# Reshaping a nanobody against a CSD domain-containing protein

The starting design is a 126-residue nanobody (VHH) that sits across the strands and adjoining loops of its target, a CSD domain-containing protein from Actinomycetes.

Target sequence: MSERCEGIVQYFDRGKGYGFVVPIGQHDAIYVRREDIEGETRTLSEGQQVSFVIELGRGRFEARAVRP

Starting design: QVQLVESGGALVQPGGSLRLSCAASGFTFRKNDMRWYRQAPGKEREWVAAITSGLGVTTYEDSVKGRFTISRDDARNTVYLQMNSLKPEDTAVYYCAAHRFRLDLETKEPVEEDHWGQGTQVTVSS

Predicted structure:
């Protein structure tokens, strides 16, 4: 299980319920699902700083326990 | 042309060790997550280990935790699987795979790209 890291939201689609976050100091984005975003709204905004853990999901690495 | 070429598979006694290598060419290795899968005779291919691009976050299937270690060398475009304390149930063809999941900035759609090696045989037997 990976340690919690910080990143920036690259994109989030409220209608489709997914997005991408880029870990600080990295170039490539990590997939995030709406259900893995903590908080009542479960939504993110482009440019928002978040923290998360990286886990292997259904065939891809995903950001989990995403905290705004 | 994309290539992933595994090597290092061999016959080994229980309790032994092997190091598998997978050399990559024809794509941007450092931007891809790298993975090892295995397929035993008569069974479906199963995931074994994975390592992210960039941060190098590793994760393992439960039955290999503590025995296997995945690592990568981006300068050599190579991913490794160090296998220790080998057991007969580790007998399989081991496949290297590269995976990239990204946002297409023009279409705003996720794009998933996969590349597979042809496999290397590991046999653990007395």
């Amino acid at each position: 299980m990976s340690e919690r890291c910080e990143g920036i939201v690259q994109y989030f689609d409220r209608g489709k319920g997914y997005g991408f976050v880029v870990p600080i100091g990295q170039h490539d984005a990590i997939y995030v699902r709406r259900e893995d975003i903590e908080g009542e709204t479960r939504t993110l905004s482009e440019g928002q700083q978040v923290s998360f853990v990286i886990e292997l999901g259904r065939g891809r690495f995903e950001a989990r326990a995403v905290r705004p | 042309q994309v290539q992933l070429v595994e090597s290092g598979g061999a016959l080994v006694q229980p309790g032994g060790s092997l190091r598998l290598s997978c050399a990559a060419s024809g794509f941007t290795f450092r931007k891809n997550d790298m993975r090892w899968y295995r397929q035993a005779p008569g069974k479906e291919r199963e995931w074994v280990a994975a390592i992210t691009s960039g941060l190098g976050v590793t994760t393992y299937e439960d039955s290999v935790k503590g025995r296997f270690t995945i690592s990568r060398d981006d300068a050599r475009n190579t991913v490794y699987l160090q296998m220790n304390s080998l057991k007969p149930e580790d007998t399989a063809v081991y496949y290297c795979a590269a995976h990239r999941f990204r946002l297409d900035l023009e279409t705003k759609e996720p794009v998933e790209e996969d590349h597979w090696g042809q496999g290397t045989q590991v046999t653990v037997s007395s």

Numbering is sequential along each chain, not by an antibody scheme. The binder's CDR2 covers target Pro23, Ile54, Leu56 and Phe61, while CDR3 lies on the aromatic patch of target Tyr11, Tyr18, Phe20 and Tyr31. Binder Arg100, Glu109 and Glu112 form salt bridges with target Asp28, Lys16 and Arg60, respectively. All structures and outcomes here are computed rather than measured, and real binding may differ.

## 1. K31N

What happens when Lys31 in the binder's CDR1 becomes asparagine?

Prediction: K31N is neutral in silico, so the starting design remains the current lead. Lysine rests against target Asp28, whereas the shorter asparagine hardly reaches it, suggesting that this contact contributes little here.

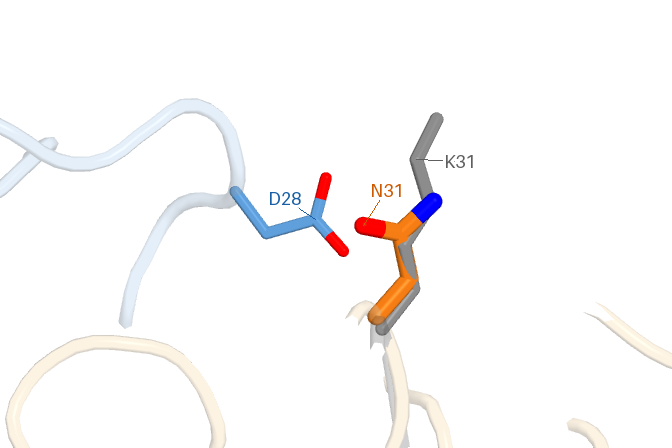
K31N beside target Asp28, with the old side chain gray, the new one orange and the target blue. Each close-up shows one of several predicted models, with close polar atoms joined by dashes; the discussion ignores those that don't recur across predictions.

## 2. A50Y

How does tyrosine fare in place of Ala50 in CDR2?

Prediction: A50Y underperforms in silico and is dropped. Alanine sits against target Phe61, but with tyrosine the model finds no reliable binding arrangement. The space is probably too tight for another ring.

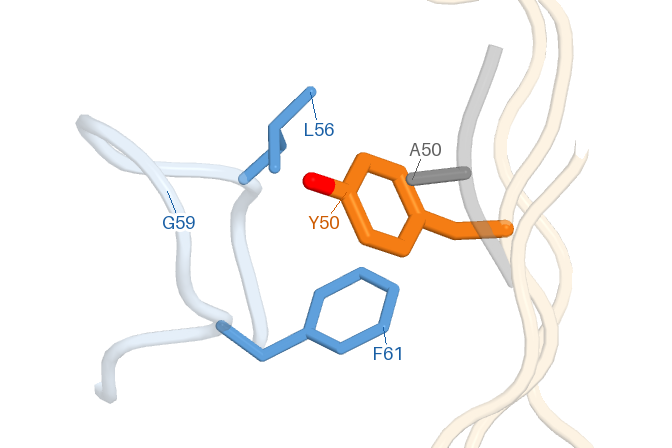
A50Y with target Leu56, Gly59 and Phe61.

## 3. S53G+P110A

What follows from trimming binder Ser53 to glycine and Pro110 to alanine?

Prediction: S53G+P110A is predicted to be neutral and is not kept. Serine has no steady partner, and glycine only grazes target Gln26. Alanine gives up proline's packing on target Tyr18 and just brushes target Phe20, a loss that seems tolerable in this pair.

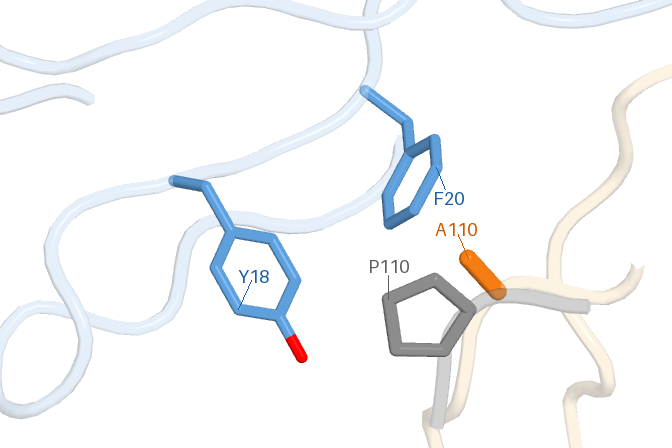
P110A with target Tyr18 and Phe20.

## 4. R102F

Does exchanging Arg102 in CDR3 for phenylalanine matter?

Prediction: R102F outperforms the starting design in silico and becomes the current lead. Both side chains merely skim target Phe20, and binder Arg100 loses its salt bridge to target Asp28. The contacts do not explain the gain.

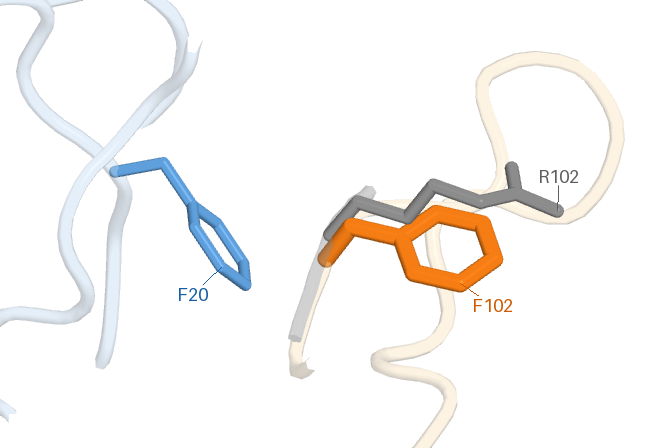
R102F beside target Phe20.

## 5. T52Q+E112D

What if binder Thr52 grows to glutamine while Glu112 shortens to aspartate?

Prediction: T52Q+E112D matches the current lead in silico and is set aside. Glutamine still lies against target Phe61, and aspartate keeps the salt bridge to target Arg60, so both roles appear preserved. Binder Glu109 adds a hydrogen bond to target Tyr18.

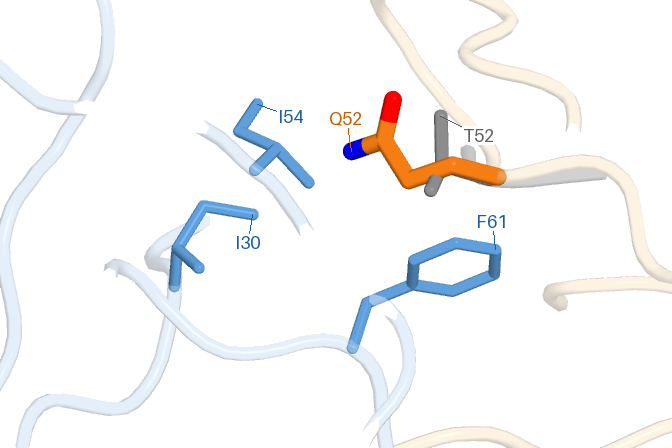
T52Q with target Ile30, Ile54 and Phe61.

## 6. L55Q+F102V

How does the binder respond to glutamine for Leu55 and valine for Phe102?

Prediction: L55Q+F102V is predicted to be strongly deleterious and is discarded. In the current lead, leucine presses on target Pro23 and Gln26 and phenylalanine skims target Phe20; the variant cannot be placed with confidence. Lost hydrophobic bulk may be responsible, but neither replacement can be blamed alone.

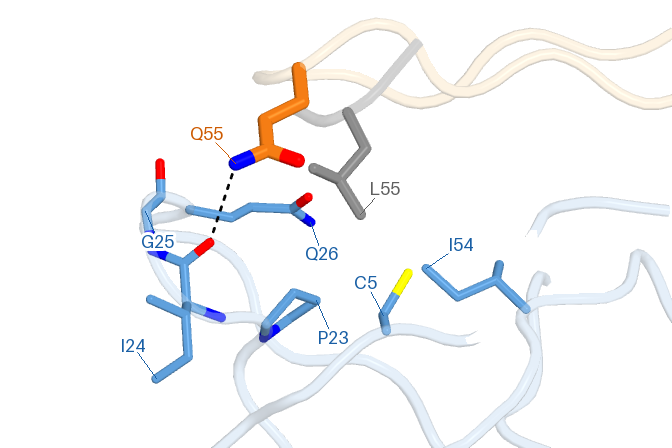
L55Q with nearby target residues, including Cys5, Pro23 and Gln26.

## 7. I51Q

What does polar glutamine do in place of the binder's Ile51?

Prediction: I51Q is neutral in silico, leaving the current lead unchanged. Either residue makes only glancing contact with target Phe61, so the interface probably depends little on this side chain.

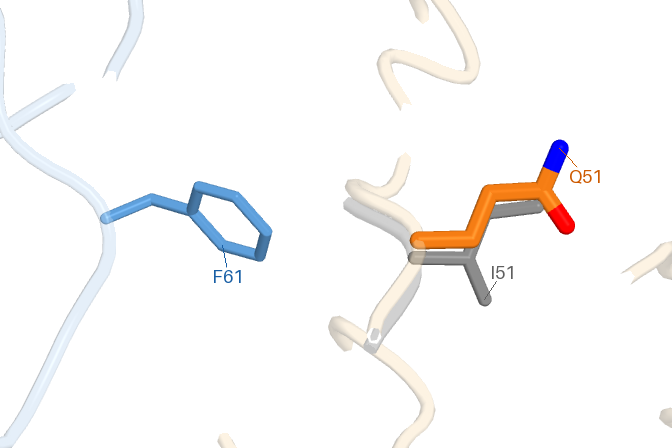
I51Q beside target Phe61.

## 8. P110W

What is the effect of tryptophan at Pro110 in CDR3?

Prediction: P110W underperforms by a wide margin in silico and is dropped. Proline nestles against target Tyr18, while tryptophan leaves the complex without a dependable pose. Since alanine is tolerated in variant 3, excess bulk is a likelier cause than the loss of proline.

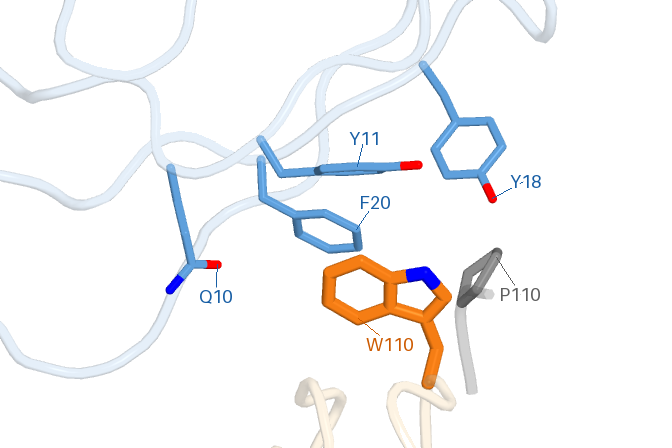
P110W with target Gln10, Tyr11, Tyr18 and Phe20.

## 9. G54S

What changes when Gly54 in CDR2 becomes serine?

Prediction: G54S is predicted to be neutral and is not retained. Glycine scarcely meets target Gln26; serine packs against it and hydrogen-bonds to the backbone of target Asp28. Binder Leu55 also picks up target Cys5. Extra contacts do not necessarily make a better design.

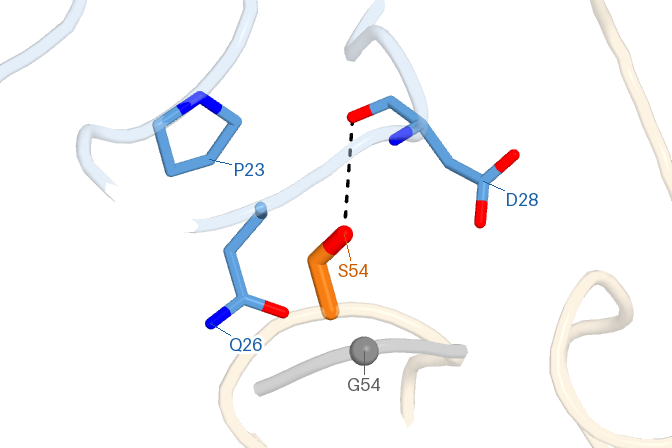
G54S with target Pro23, Gln26 and Asp28.

## 10. F102M

How does methionine compare with the binder's Phe102?

Prediction: F102M is deleterious in silico, so phenylalanine stays. The light touch on target Phe20 disappears, although binder Glu109 gains a hydrogen bond to target Tyr18. A rigid ring may support the loop better than flexible methionine or arginine, but such sparse contacts cannot establish that.

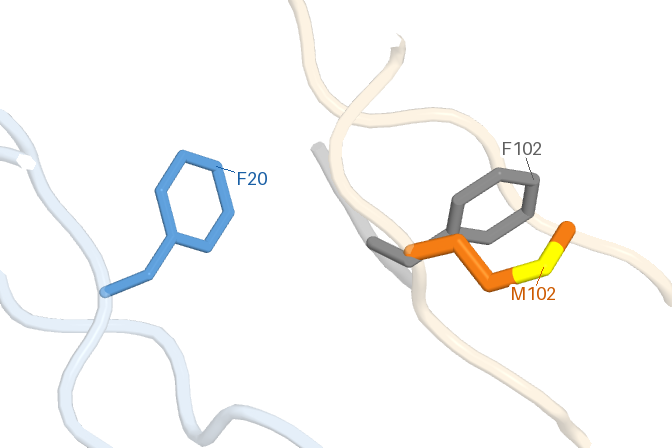
F102M beside target Phe20.

## 11. F101I

What comes of replacing Phe101 in CDR3 with isoleucine?

Prediction: F101I is predicted to be strongly beneficial and joins R102F in the current lead. Isoleucine meets the same target residues as phenylalanine, namely Phe20, Tyr31 and Arg60, and binder Pro110 now reaches target Tyr31 too. The smaller, branched side chain may let the loop settle closer to the aromatic patch.

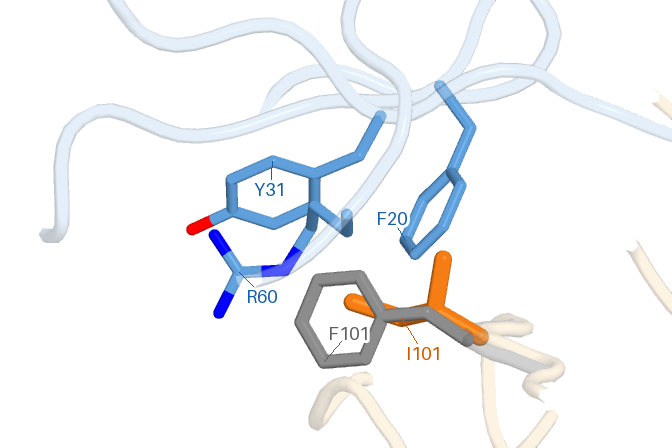
F101I with target Phe20, Tyr31 and Arg60.

## 12. G54Q

Does glutamine at the binder's Gly54 alter the picture?

Prediction: G54Q performs on a par with the current lead in silico and is not adopted. Where glycine only grazes target Gln26, glutamine lies against target Gln26 and Asp28 and hydrogen-bonds to the latter's backbone. As with serine, the cost of shedding water may offset the new polar contact.

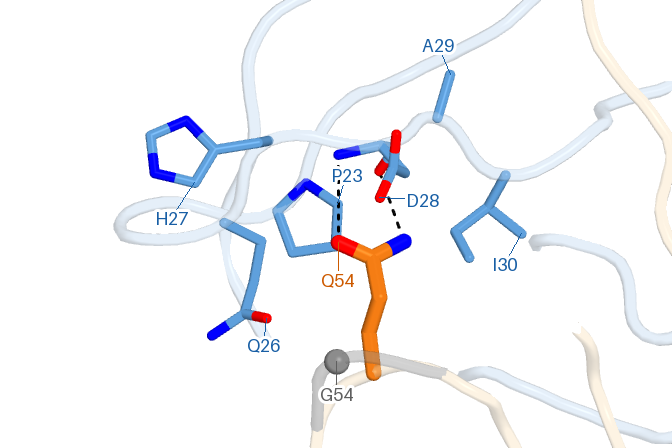
G54Q with nearby target residues, including Pro23, Gln26 and Asp28.

## 13. T52M

What happens with methionine in place of Thr52 in CDR2?

Prediction: T52M is predicted to be neutral, and the current lead stands. Methionine extends threonine's contact with target Phe61 to target Ile30 and Ile54, a plausible hydrophobic match that brings no clear gain here. Meanwhile, binder Leu55 trades its packing on target Gln26 for a backbone hydrogen bond.

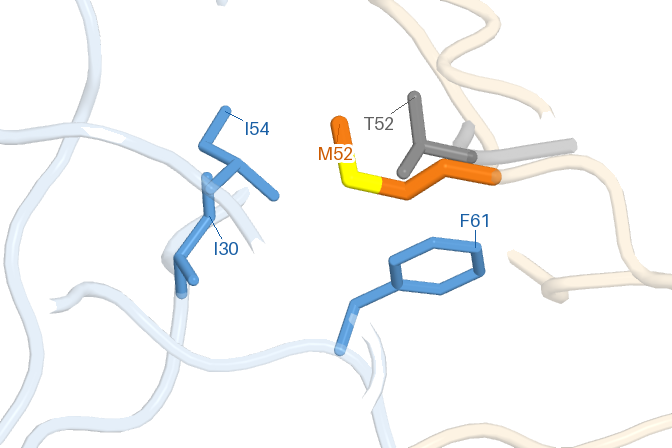
T52M with target Ile30, Ile54 and Phe61.

## 14. D33M

How does the design fare when Asp33 in CDR1 becomes methionine?

Prediction: D33M underperforms severely in silico and is rejected. Aspartate lies against target Phe61, and although methionine might seem a natural partner for that ring, no trustworthy pose emerges. The position may need a short side chain, a negative charge or both.

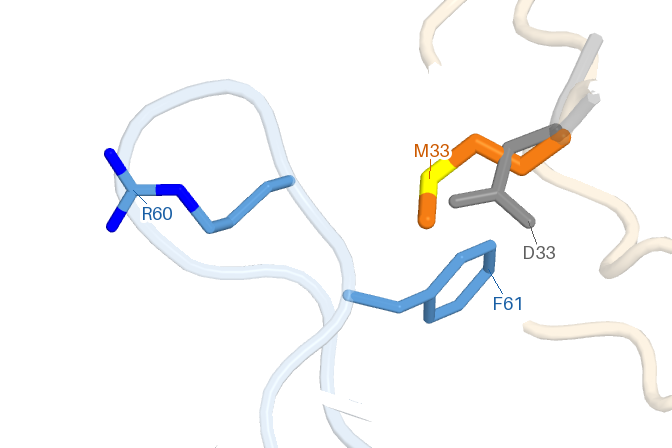
D33M with target Arg60 and Phe61.

## 15. T52M+G54Q

What do methionine at binder position 52 and glutamine at 54 do together?

Prediction: T52M+G54Q outperforms the current lead in silico, and both are carried forward. Methionine again adds target Ile30 and Ile54 to the Phe61 contact. Glutamine, unlike glycine, leans on target Pro23 and Gln26 and hydrogen-bonds to the backbone of target Asp28, which also gains a salt bridge from binder Lys31. Each replacement is neutral alone, so they may jointly steady CDR2.

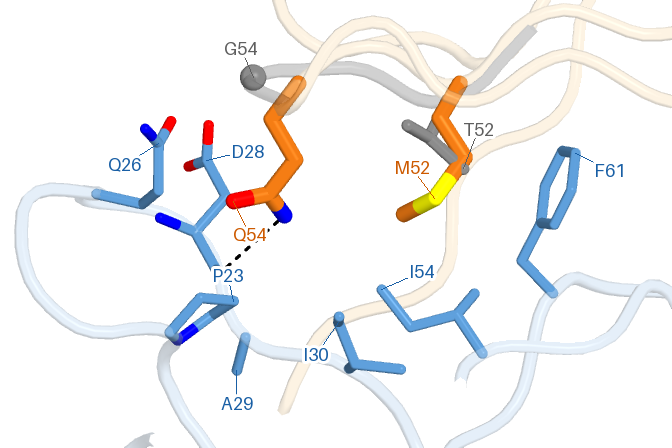
T52M+G54Q with target Pro23, Gln26, Asp28, Ala29, Ile30, Ile54 and Phe61.

## 16. D33N

What if the binder's Asp33 becomes asparagine, its uncharged counterpart?

Prediction: D33N is predicted to be deleterious, so aspartate stays. Contact with target Phe61 persists, binder Arg35 gains packing on target Gly59, and binder Gln54 adds hydrogen bonds to target Asp28 and the His27 backbone. However, binder His99 loses its hydrogen bond to the backbone of target Gly59. Together with D33M, this suggests that the charge helps organize nearby binder residues.

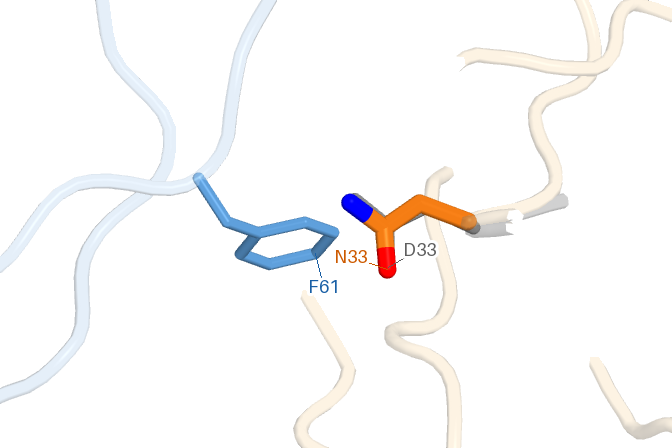
D33N beside target Phe61.

## 17. I101F

With CDR2 altered, what does returning binder Ile101 to phenylalanine do?

Prediction: I101F is strongly deleterious in silico, and isoleucine is kept. Both residues contact target Phe20, Tyr31 and Arg60, but with phenylalanine binder Pro110 loses target Tyr31. This mirrors variant 11 and supports the idea that the ring hinders the loop's fit.

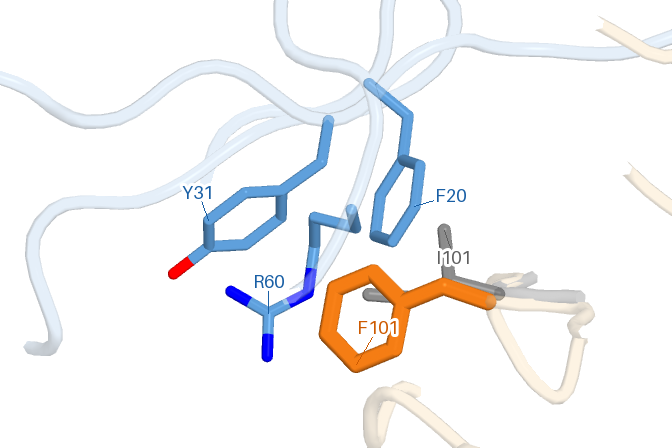
I101F with target Phe20, Tyr31 and Arg60.

## The resulting design and what this target wants

The best design overall carries T52M+G54Q+F101I+R102F. It far outperforms the starting design in silico, and its interface is predicted with confidence.

Final design: QVQLVESGGALVQPGGSLRLSCAASGFTFRKNDMRWYRQAPGKEREWVAAIMSQLGVTTYEDSVKGRFTISRDDARNTVYLQMNSLKPEDTAVYYCAAHRIFLDLETKEPVEEDHWGQGTQVTVSS

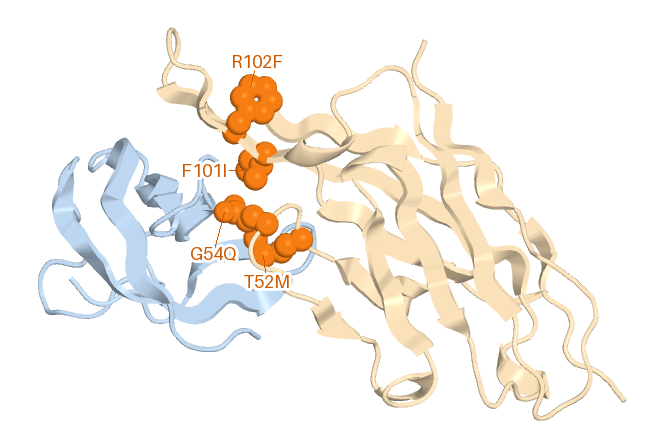
The whole final complex, with the target pale blue, the binder pale orange and side chains that differ from the start as orange spheres.

In CDR3, the predictions favor compact hydrophobic side chains against the target's aromatic patch, notably Ile101 alongside Leu103 and Pro110. Phenylalanine is the preferred residue tried at binder position 102, despite little direct contact. Binder Glu109 and Glu112 supply acidic partners for target Lys16 and Arg60.

Around target Phe61, the predictions favor a small Ala50 and a charged Asp33 on the binder. They also favor pairing binder Met52, which reaches target Ile30 and Ile54, with binder Gln54, which hydrogen-bonds to the target's backbone.

The predictions argue against large rings at binder positions 50 and 110, phenylalanine at 101, removing the charge at 33, and the combination L55Q+F102V.